The binder covers a patch of a bacterial RelE/StbE-family toxin, an mRNA interferase from a type II toxin-antitoxin system, where an exposed strand lies beside a largely hydrophobic surface framed by helices. The binder is an 83-residue miniprotein. All structures and binding effects here are computed, not measured.

Target sequence: MKPKAITFDSVFEKHWHKYLKGLTGKQKEHLRERLAIFKEDAFDKRLKTHRLKGNLKEYYAFSISYSDRIVFKIIEEEVVYFVEIGDHDVCY

Starting binder: NSNALVVRSKDSGGVPSAAVMSFLVILYGGNARALARYAKEQGVSREDLRGIAEEYARVNPDPEDVEAFRRELEAVAEELRRQ

This is the structural model for those sequences.
């Protein structure tokens, strides 16, 4: 699925800024590469996109680094809503 | 363009948030032409282009590079407006 729109939740926006502050230039370039993949196909196998469990079963997460992910849900067929960013403890 | 990705915040009244601007800078790798094209296609104002340049400055430590980026972004945006 190639997203046509990404909408940011207010929690995502706050955590996005905090997340960027902690990155080196190299890590930002890696993040760019992951986001570029997502832009072309949210379910590309390199992203390890998966549905969450239990109370979070409406959500998906994709990997932006070894330890970190973005949590999103699909509002419509091609519209995604970013809700969280961070490591396992932040996202789950 | 029909293939263009739209990025927005849920609380935005049409003005891109700082988070949207910094996300775009990351996504397009600080490429001024790509960002100016996005801005034209989304109807982003000249004031909002300054916001994109400010977010580039936040993630780039070199003041001369930041100024060169700002000048290039404005120049490319003006070039695209004439098309």
């Amino acid at each position: 699925m190639k997203p046509k729109a990404i909408t940011f939740d207010s929690v995502f926006e706050k955590h996005w800024h905090k997340y960027l502050k902690g990155l080196t230039g190299k890590q930002k370039e890696h993040l760019r590469e992951r986001l570029a993949i997502f832009k072309e196909d949210a379910f590309d196998k390199r992203l390890k996109t998966h549905r969450l469990k239990g109370n979070l079963k409406e959500y998906y997460a994709f990997s932006i680094s070894y330890s970190d992910r973005i949590v999103f849900k699909i509002i419509e067929e091609e519209v995604v809503y970013f809700v969280e960013i961070g490591d396992h403890d932040v996202c789950y | 363009n029909s293939n263009a990705l739209v990025v927005r915040s849920k609380d935005s009244g049409g003005v891109p948030s700082a988070a949207v601007m910094s996300f775009l800078v990351i996504l397009y790798g600080g490429n001024a032409r790509a960002l100016a094209r996005y801005a034209k296609e989304q109807g982003v104002s000249r004031e909002d282009l300054r916001g994109i340049a400010e977010e580039y400055a936040r993630v780039n430590p070199d003041p001369e590079d930041v100024e060169a980026f700002r000048r290039e972004l404005e120049a490319v945006a003006e070039e695209l407006r004439r098309q």

At the start, binder Val6, Arg8 and Lys10 pair their backbone with target Lys4, Ile6 and Phe8. The binder's first helix sets Ala19 and Val20 against target Phe8, Phe23 among target Ile6, Phe8, Trp16, Leu35 and Phe82, and Ile26 and Leu27 along the target's helices.

Step 1. Owing to Val66Ala, the complex is predicted to strengthen. Position 66, in the binder's fourth helix, has no lasting target contact with either side chain. Binder Val59 gains a backbone hydrogen bond to target Lys28, so the effect may be indirect. The change is kept.

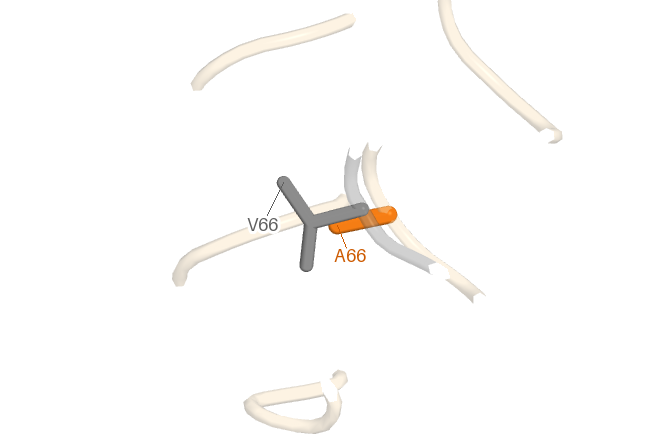
Val66Ala, with the old side chain gray and the new one orange; target residues, blue in close-ups, are too distant to appear here. Here and below, any dashes link polar atoms that lie close in one sampled model; only those that persist from model to model count as bonds in the text.

Step 2. My read on Val6Ile+Phe23Tyr is a probable loss in predicted affinity. Both residues keep their partners, but binder Leu5 leaves target Lys4 and binder Ile26 leaves target Trp16, while binder Leu27 reaches target Ala36. The cost may lie in these neighbouring shifts, and neither change can be singled out. Both are dropped.

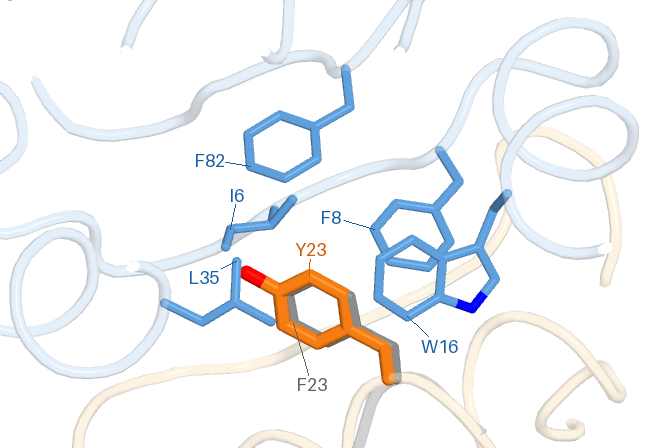
Phe23Tyr with target Ile6, Phe8, Trp16, Leu35 and Phe82.

Step 3. When it comes to Arg8Leu+Ala19Thr, modelled binding gets much worse. On the binder strand, Leu8 loses the backbone pairing with target Phe8 and the packing against target Thr7. The larger Thr19 reaches target Trp16, while binder Ser17 loses its hydrogen bond to target Glu13 and binder Asp11 comes near that like charge. A loosened strand and a crowded helix could both contribute, and the pair is discarded.

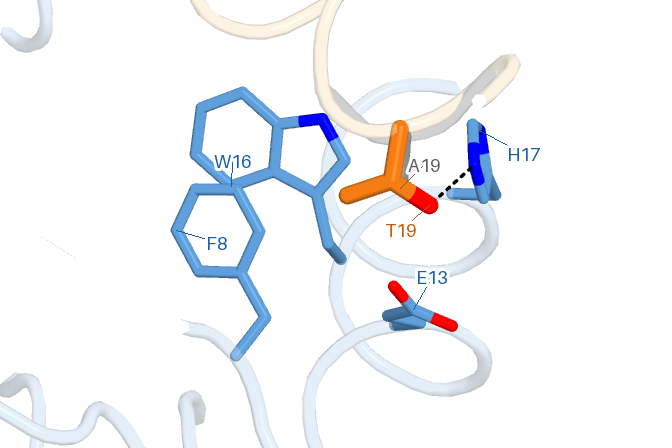
Ala19Thr with target Phe8, Glu13, Trp16 and His17.

Step 4. It seems from the prediction that Ser17Thr+Val44Ile binds more strongly than the running best. In the loop before the binder's first helix, Thr17 keeps serine's hydrogen bond to target Glu13 and adds packing against it, plausibly through its extra methyl group. Binder position 44 stays off the interface, though it may share the credit. Both changes carry forward.

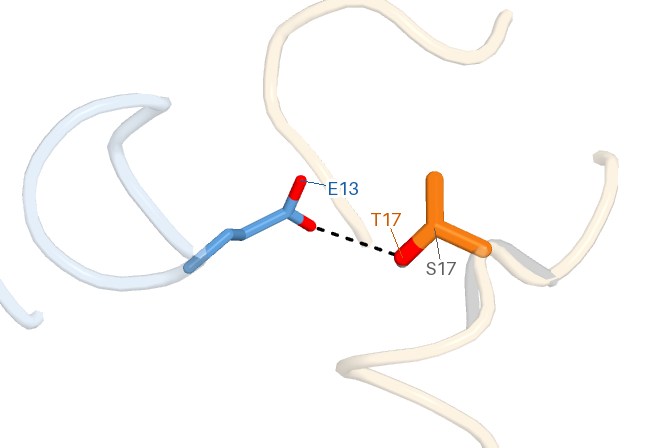
Ser17Thr with target Glu13.

Step 5. If Val20Ala+Gly51Arg is applied, binding is expected to fall sharply. Valine rests against target Phe8, whereas alanine hardly reaches it, and binder Ala19 also loses that ring. Position 51, in the binder's third helix, makes no steady contact either way. Poorer cover of target Phe8 is a possible cause, and the pair is rejected.

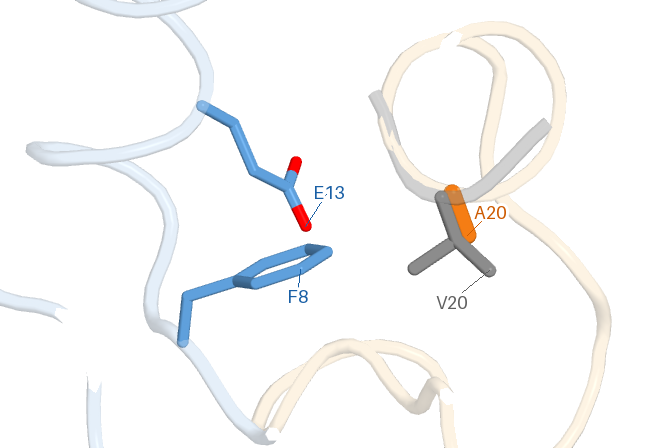
Val20Ala with target Phe8 and Glu13.

Step 6. Introduced alone, Val20Ala is a large setback for predicted binding, so the previous loss does not need Gly51Arg. Again binder Ala20 only grazes target Phe8. In this setting, removing valine's methyl groups seems to leave a gap that the binder does not close. The running best stands.

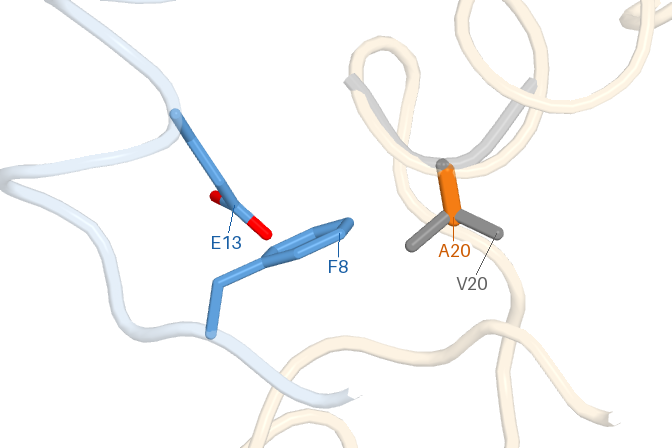
Val20Ala beside target Phe8 and Glu13.

Step 7. With Gln83Leu, the modelled complex holds about as before. The binder's last residue has no steady target contact in either form, so the added hydrophobic surface finds no partner there. It is not kept.

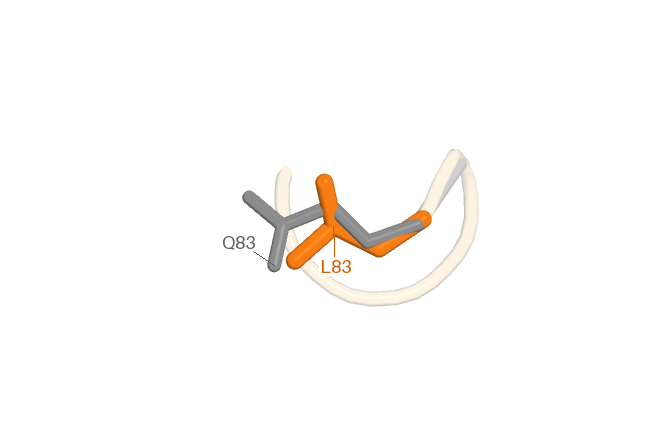
Gln83Leu, with no target residue near enough to draw.

Step 8. My read on Gly13Asn is probably no real difference in computed affinity. This binder loop position engages the target neither before nor after, and glycine stays.

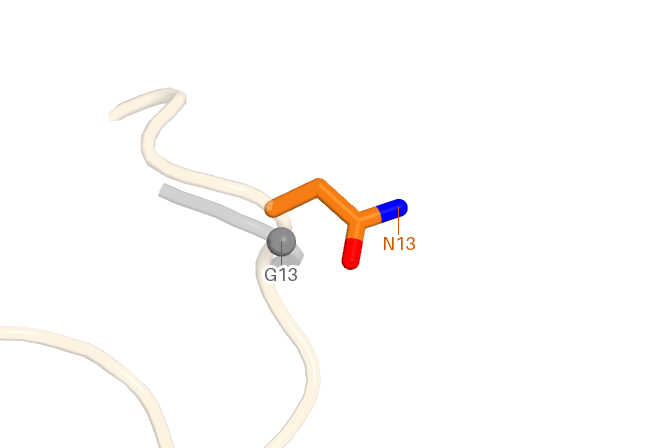
Gly13Asn, with no target residue within drawing range.

Step 9. As for Val6Met+Ala19Val, predicted binding gets worse. Binder Met6 preserves valine's backbone pairing and its contact with target Ala5. Binder Val19 trades target His17 for Trp16, and binder Thr17 loses its hold on target Glu13. Extra bulk at 19 may displace the start of the helix, although the two changes are not separated. Neither is retained.

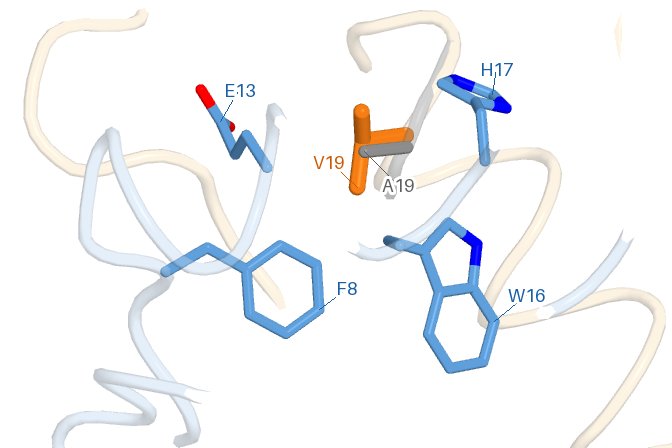
Ala19Val with target Phe8, Glu13, Trp16 and His17.

Step 10. It seems that the modelled Val7Met variant binds far less strongly than the running best. The longer side chain on the binder strand touches target Ile6 as well as Phe8, but binder Arg8 stops packing against target Thr7 and binder Ala19 against target Phe8. Methionine may fit poorly here, and it favors strand geometry less than valine does. Val7 stays.

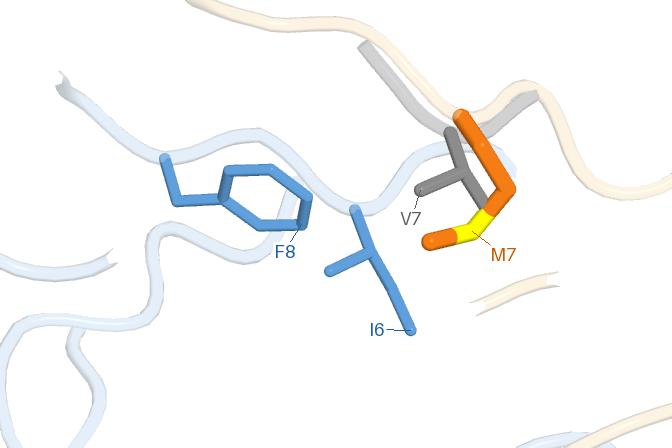
Val7Met with target Ile6 and Phe8.

Step 11. If Arg8Leu+Ser9Thr is applied, computed binding drops steeply. Binder Leu8 touches target Ala5 but gives up arginine's hydrogen bond and packing with target Thr7. Binder Thr9 loses serine's hydrogen bond to target Glu13, and binder positions 8 and 10 both lose backbone pairing with target Phe8. This end of the strand appears to peel away, echoing step 3, though Arg8Leu is isolated in neither. The pair is dropped.

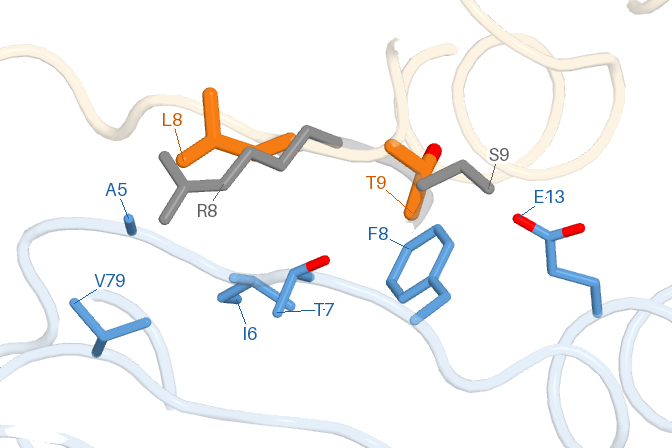
Arg8Leu+Ser9Thr with target Ala5, Ile6, Thr7, Phe8, Glu13 and Val79.

Step 12. Introduced together, Val6Leu+Tyr28Arg are a major setback for predicted binding. Binder Leu6 loses valine's backbone pairing with target Lys4 and Ile6 and its contact with target Ala5. At the end of the binder's first helix, Arg28 forms a backbone hydrogen bond to target Lys39, which tyrosine only brushes. The lost pairing probably outweighs this, whichever change causes it. Neither is kept.

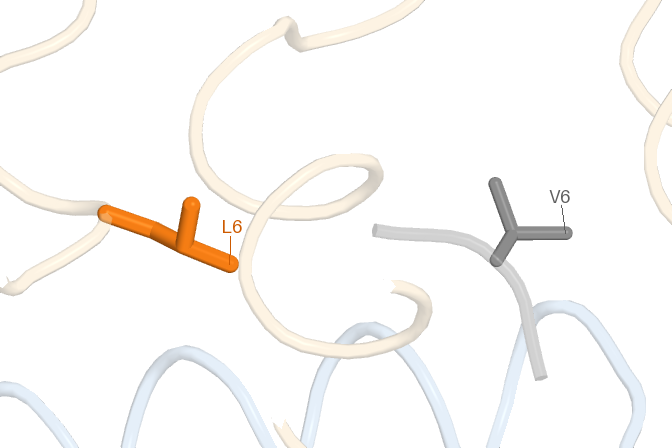
Val6Leu, with the old binder laid onto the new pose and no target residue close enough to draw.

Step 13. Owing to Val20Ala+Glu72Lys, the predicted complex strengthens. This time binder Ala20 does sit against target Phe8, although binder Ala19 and Phe23 leave that ring. Binder Arg8 and Lys10 gain backbone hydrogen bonds to target Thr7, and binder Tyr56 meets target His17. The only difference from step 6 is Glu72Lys, in the binder's fourth helix, which has no steady target contact. It may let the binder settle differently, but the contacts do not show how. Both changes carry forward.

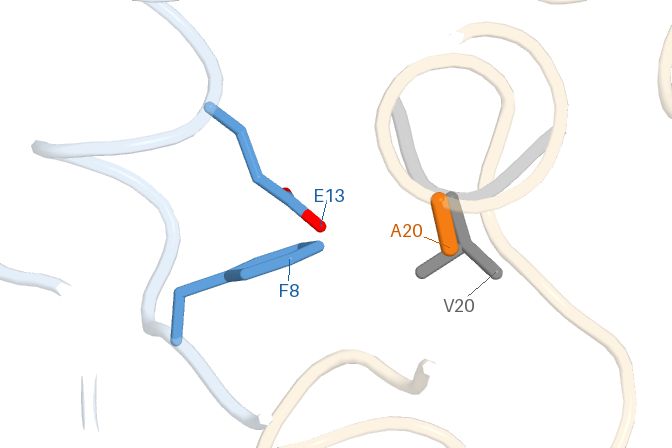
Val20Ala shown with target Phe8 and Glu13.

Step 14. My read on Ala19Ser+Val59Trp is probably a large loss in predicted affinity. Binder Ser19 keeps target Glu13 but loses target His17. Binder Trp59 lies against that histidine as valine does, while binder Asn60 goes from hydrogen bonding with it to merely touching it. Added polarity and bulk may together disturb the fit around this ring. Both are discarded.

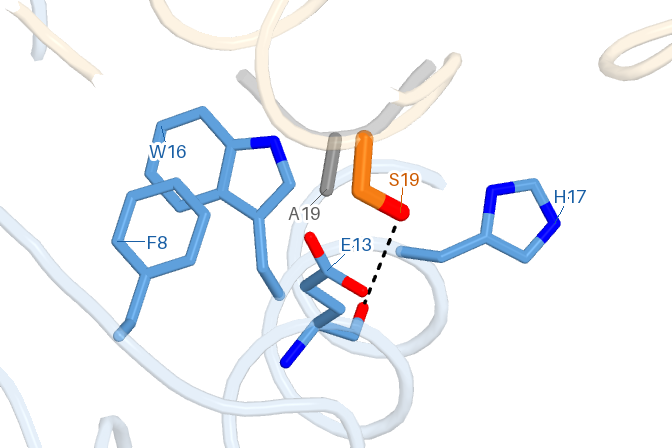
Ala19Ser with target Phe8, Glu13, Trp16 and His17.

Step 15. When it comes to Gly29Tyr, modelled binding gets worse. Glycine, just past the binder's first helix, scarcely meets target Arg32, while tyrosine lies against target Glu29 and Arg32. Added contact does not explain a loss; perhaps the turn needs glycine's backbone freedom. Glycine stays.

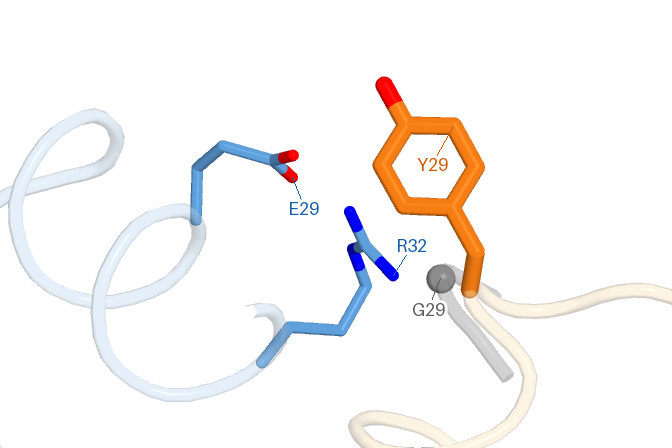
Gly29Tyr with target Glu29 and Arg32.

Step 16. It seems from the model that Ala18Glu binds less strongly than the running best. In the binder's first helix, glutamate turns a faint contact with target His17 into packing and a hydrogen bond. However, binder Val59 and Asn60 lose their interactions with that histidine, and binder Ile26 leaves target Leu20. The newcomer may be displacing better partners, and it is not kept.

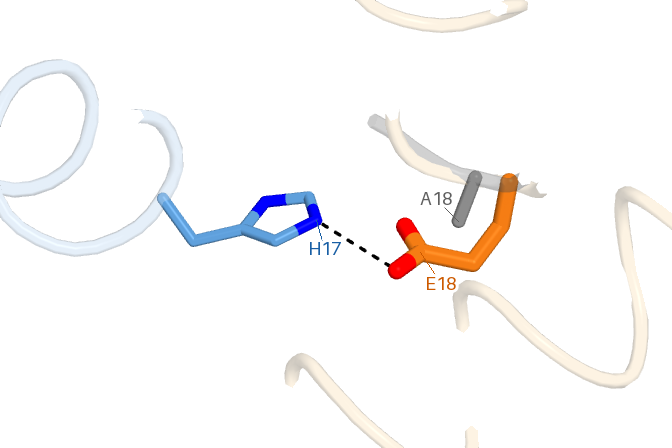
Ala18Glu with target His17.

Step 17. If Val6Glu+Thr17Lys is applied, binding is expected to stay flat. Binder Glu6 keeps the strand pairing, which uses only backbone atoms, and touches target Ala5. Binder Lys17 loses threonine's hydrogen bond to target Glu13 and forms no salt bridge despite the opposite charge. Renewed packing of binder Arg8 against target Thr7 and binder Ala19 against target Phe8 may compensate. The running best is unchanged.

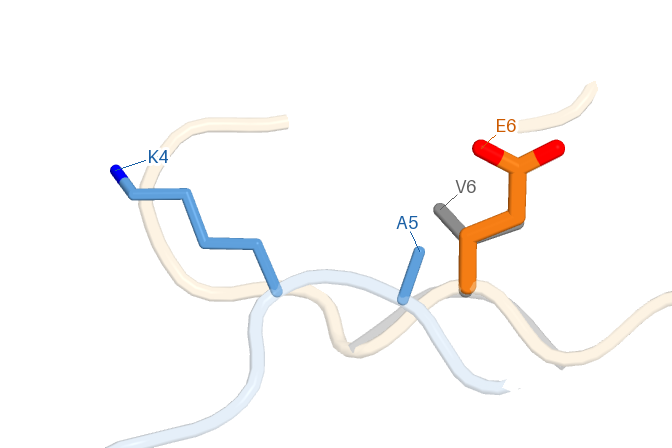
Val6Glu with target Lys4 and Ala5.

Step 18. Introduced alone, Phe23Tyr is neutral for predicted binding. The binder's ring keeps target Ile6, Trp16, Leu35 and Phe82 and adds Phe8, while backbone hydrogen bonds to target Thr7 lapse. The pocket appears to accept the hydroxyl without rewarding it, so phenylalanine stays.

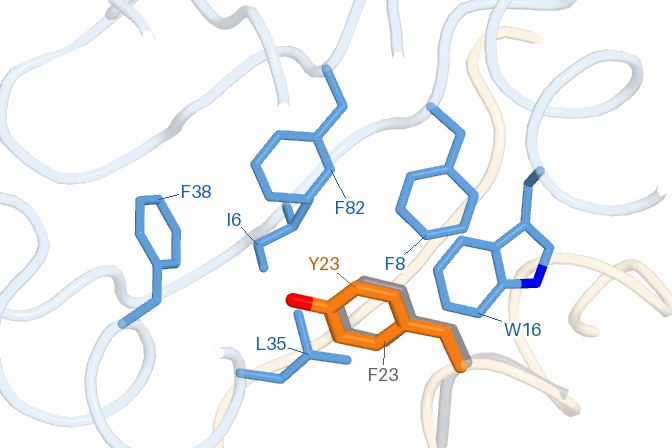
Phe23Tyr with target Ile6, Phe8, Trp16, Leu35, Phe38 and Phe82.

Step 19. With Val6Ile, the complex is predicted to stay about as strong as before. Isoleucine retains the pairing with target Lys4 and Ile6 and adds contact with target Ala5. Each half of step 2 is thus neutral in this later binder, so that loss may reflect the combination or the earlier background. Valine stays.

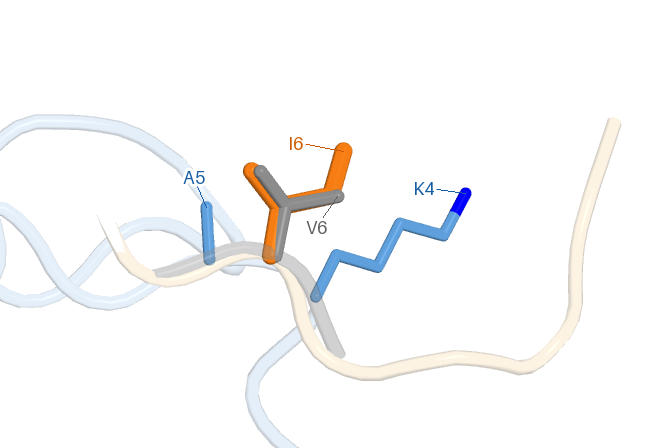
Val6Ile with target Lys4 and Ala5.

The best design overall carries Ser17Thr+Val20Ala+Val44Ile+Val66Ala+Glu72Lys. It is predicted to bind far better than the start, with a confidently modelled interface.

Final binder: NSNALVVRSKDSGGVPTAAAMSFLVILYGGNARALARYAKEQGISREDLRGIAEEYARVNPDPEDAEAFRRKLEAVAEELRRQ

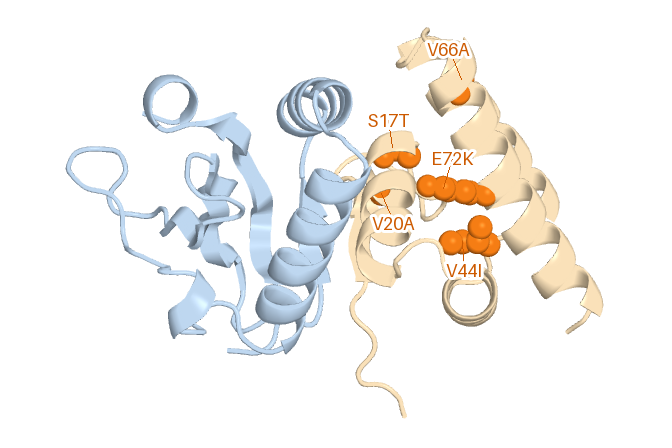
The whole final complex, with the target pale blue, the binder pale orange and the side chains that differ from the start as orange spheres.

Against this target, the predictions favor a binder strand that stays paired with target Lys4 through Phe8. Binder position 6 accepts valine, isoleucine or, in one pairing of changes, glutamate. Position 7 prefers compact valine to methionine, and Arg8 and Ser9 are best left beside target Thr7 and Glu13. On the binder helix, the models favor an aromatic ring at 23 in the hydrophobic pocket, accompanied by the unvaried Ile26 and Leu27, and small alanines at 18 and 19. Binder position 20 needs to reach target Phe8, which alanine manages only alongside Lys72. The favored design also places binder Thr17 against target Glu13, and binder Tyr56, Val59 and Asn60 around target His17.

The predictions argue against loosening the strand, competing for target His17 or putting a bulky ring at binder Gly29. Every variant replacing binder Ala19 also fares worse, though always with a second change. Extra contacts alone do not ensure a predicted gain, and positions off the interface deserve attention, since every improving step includes one.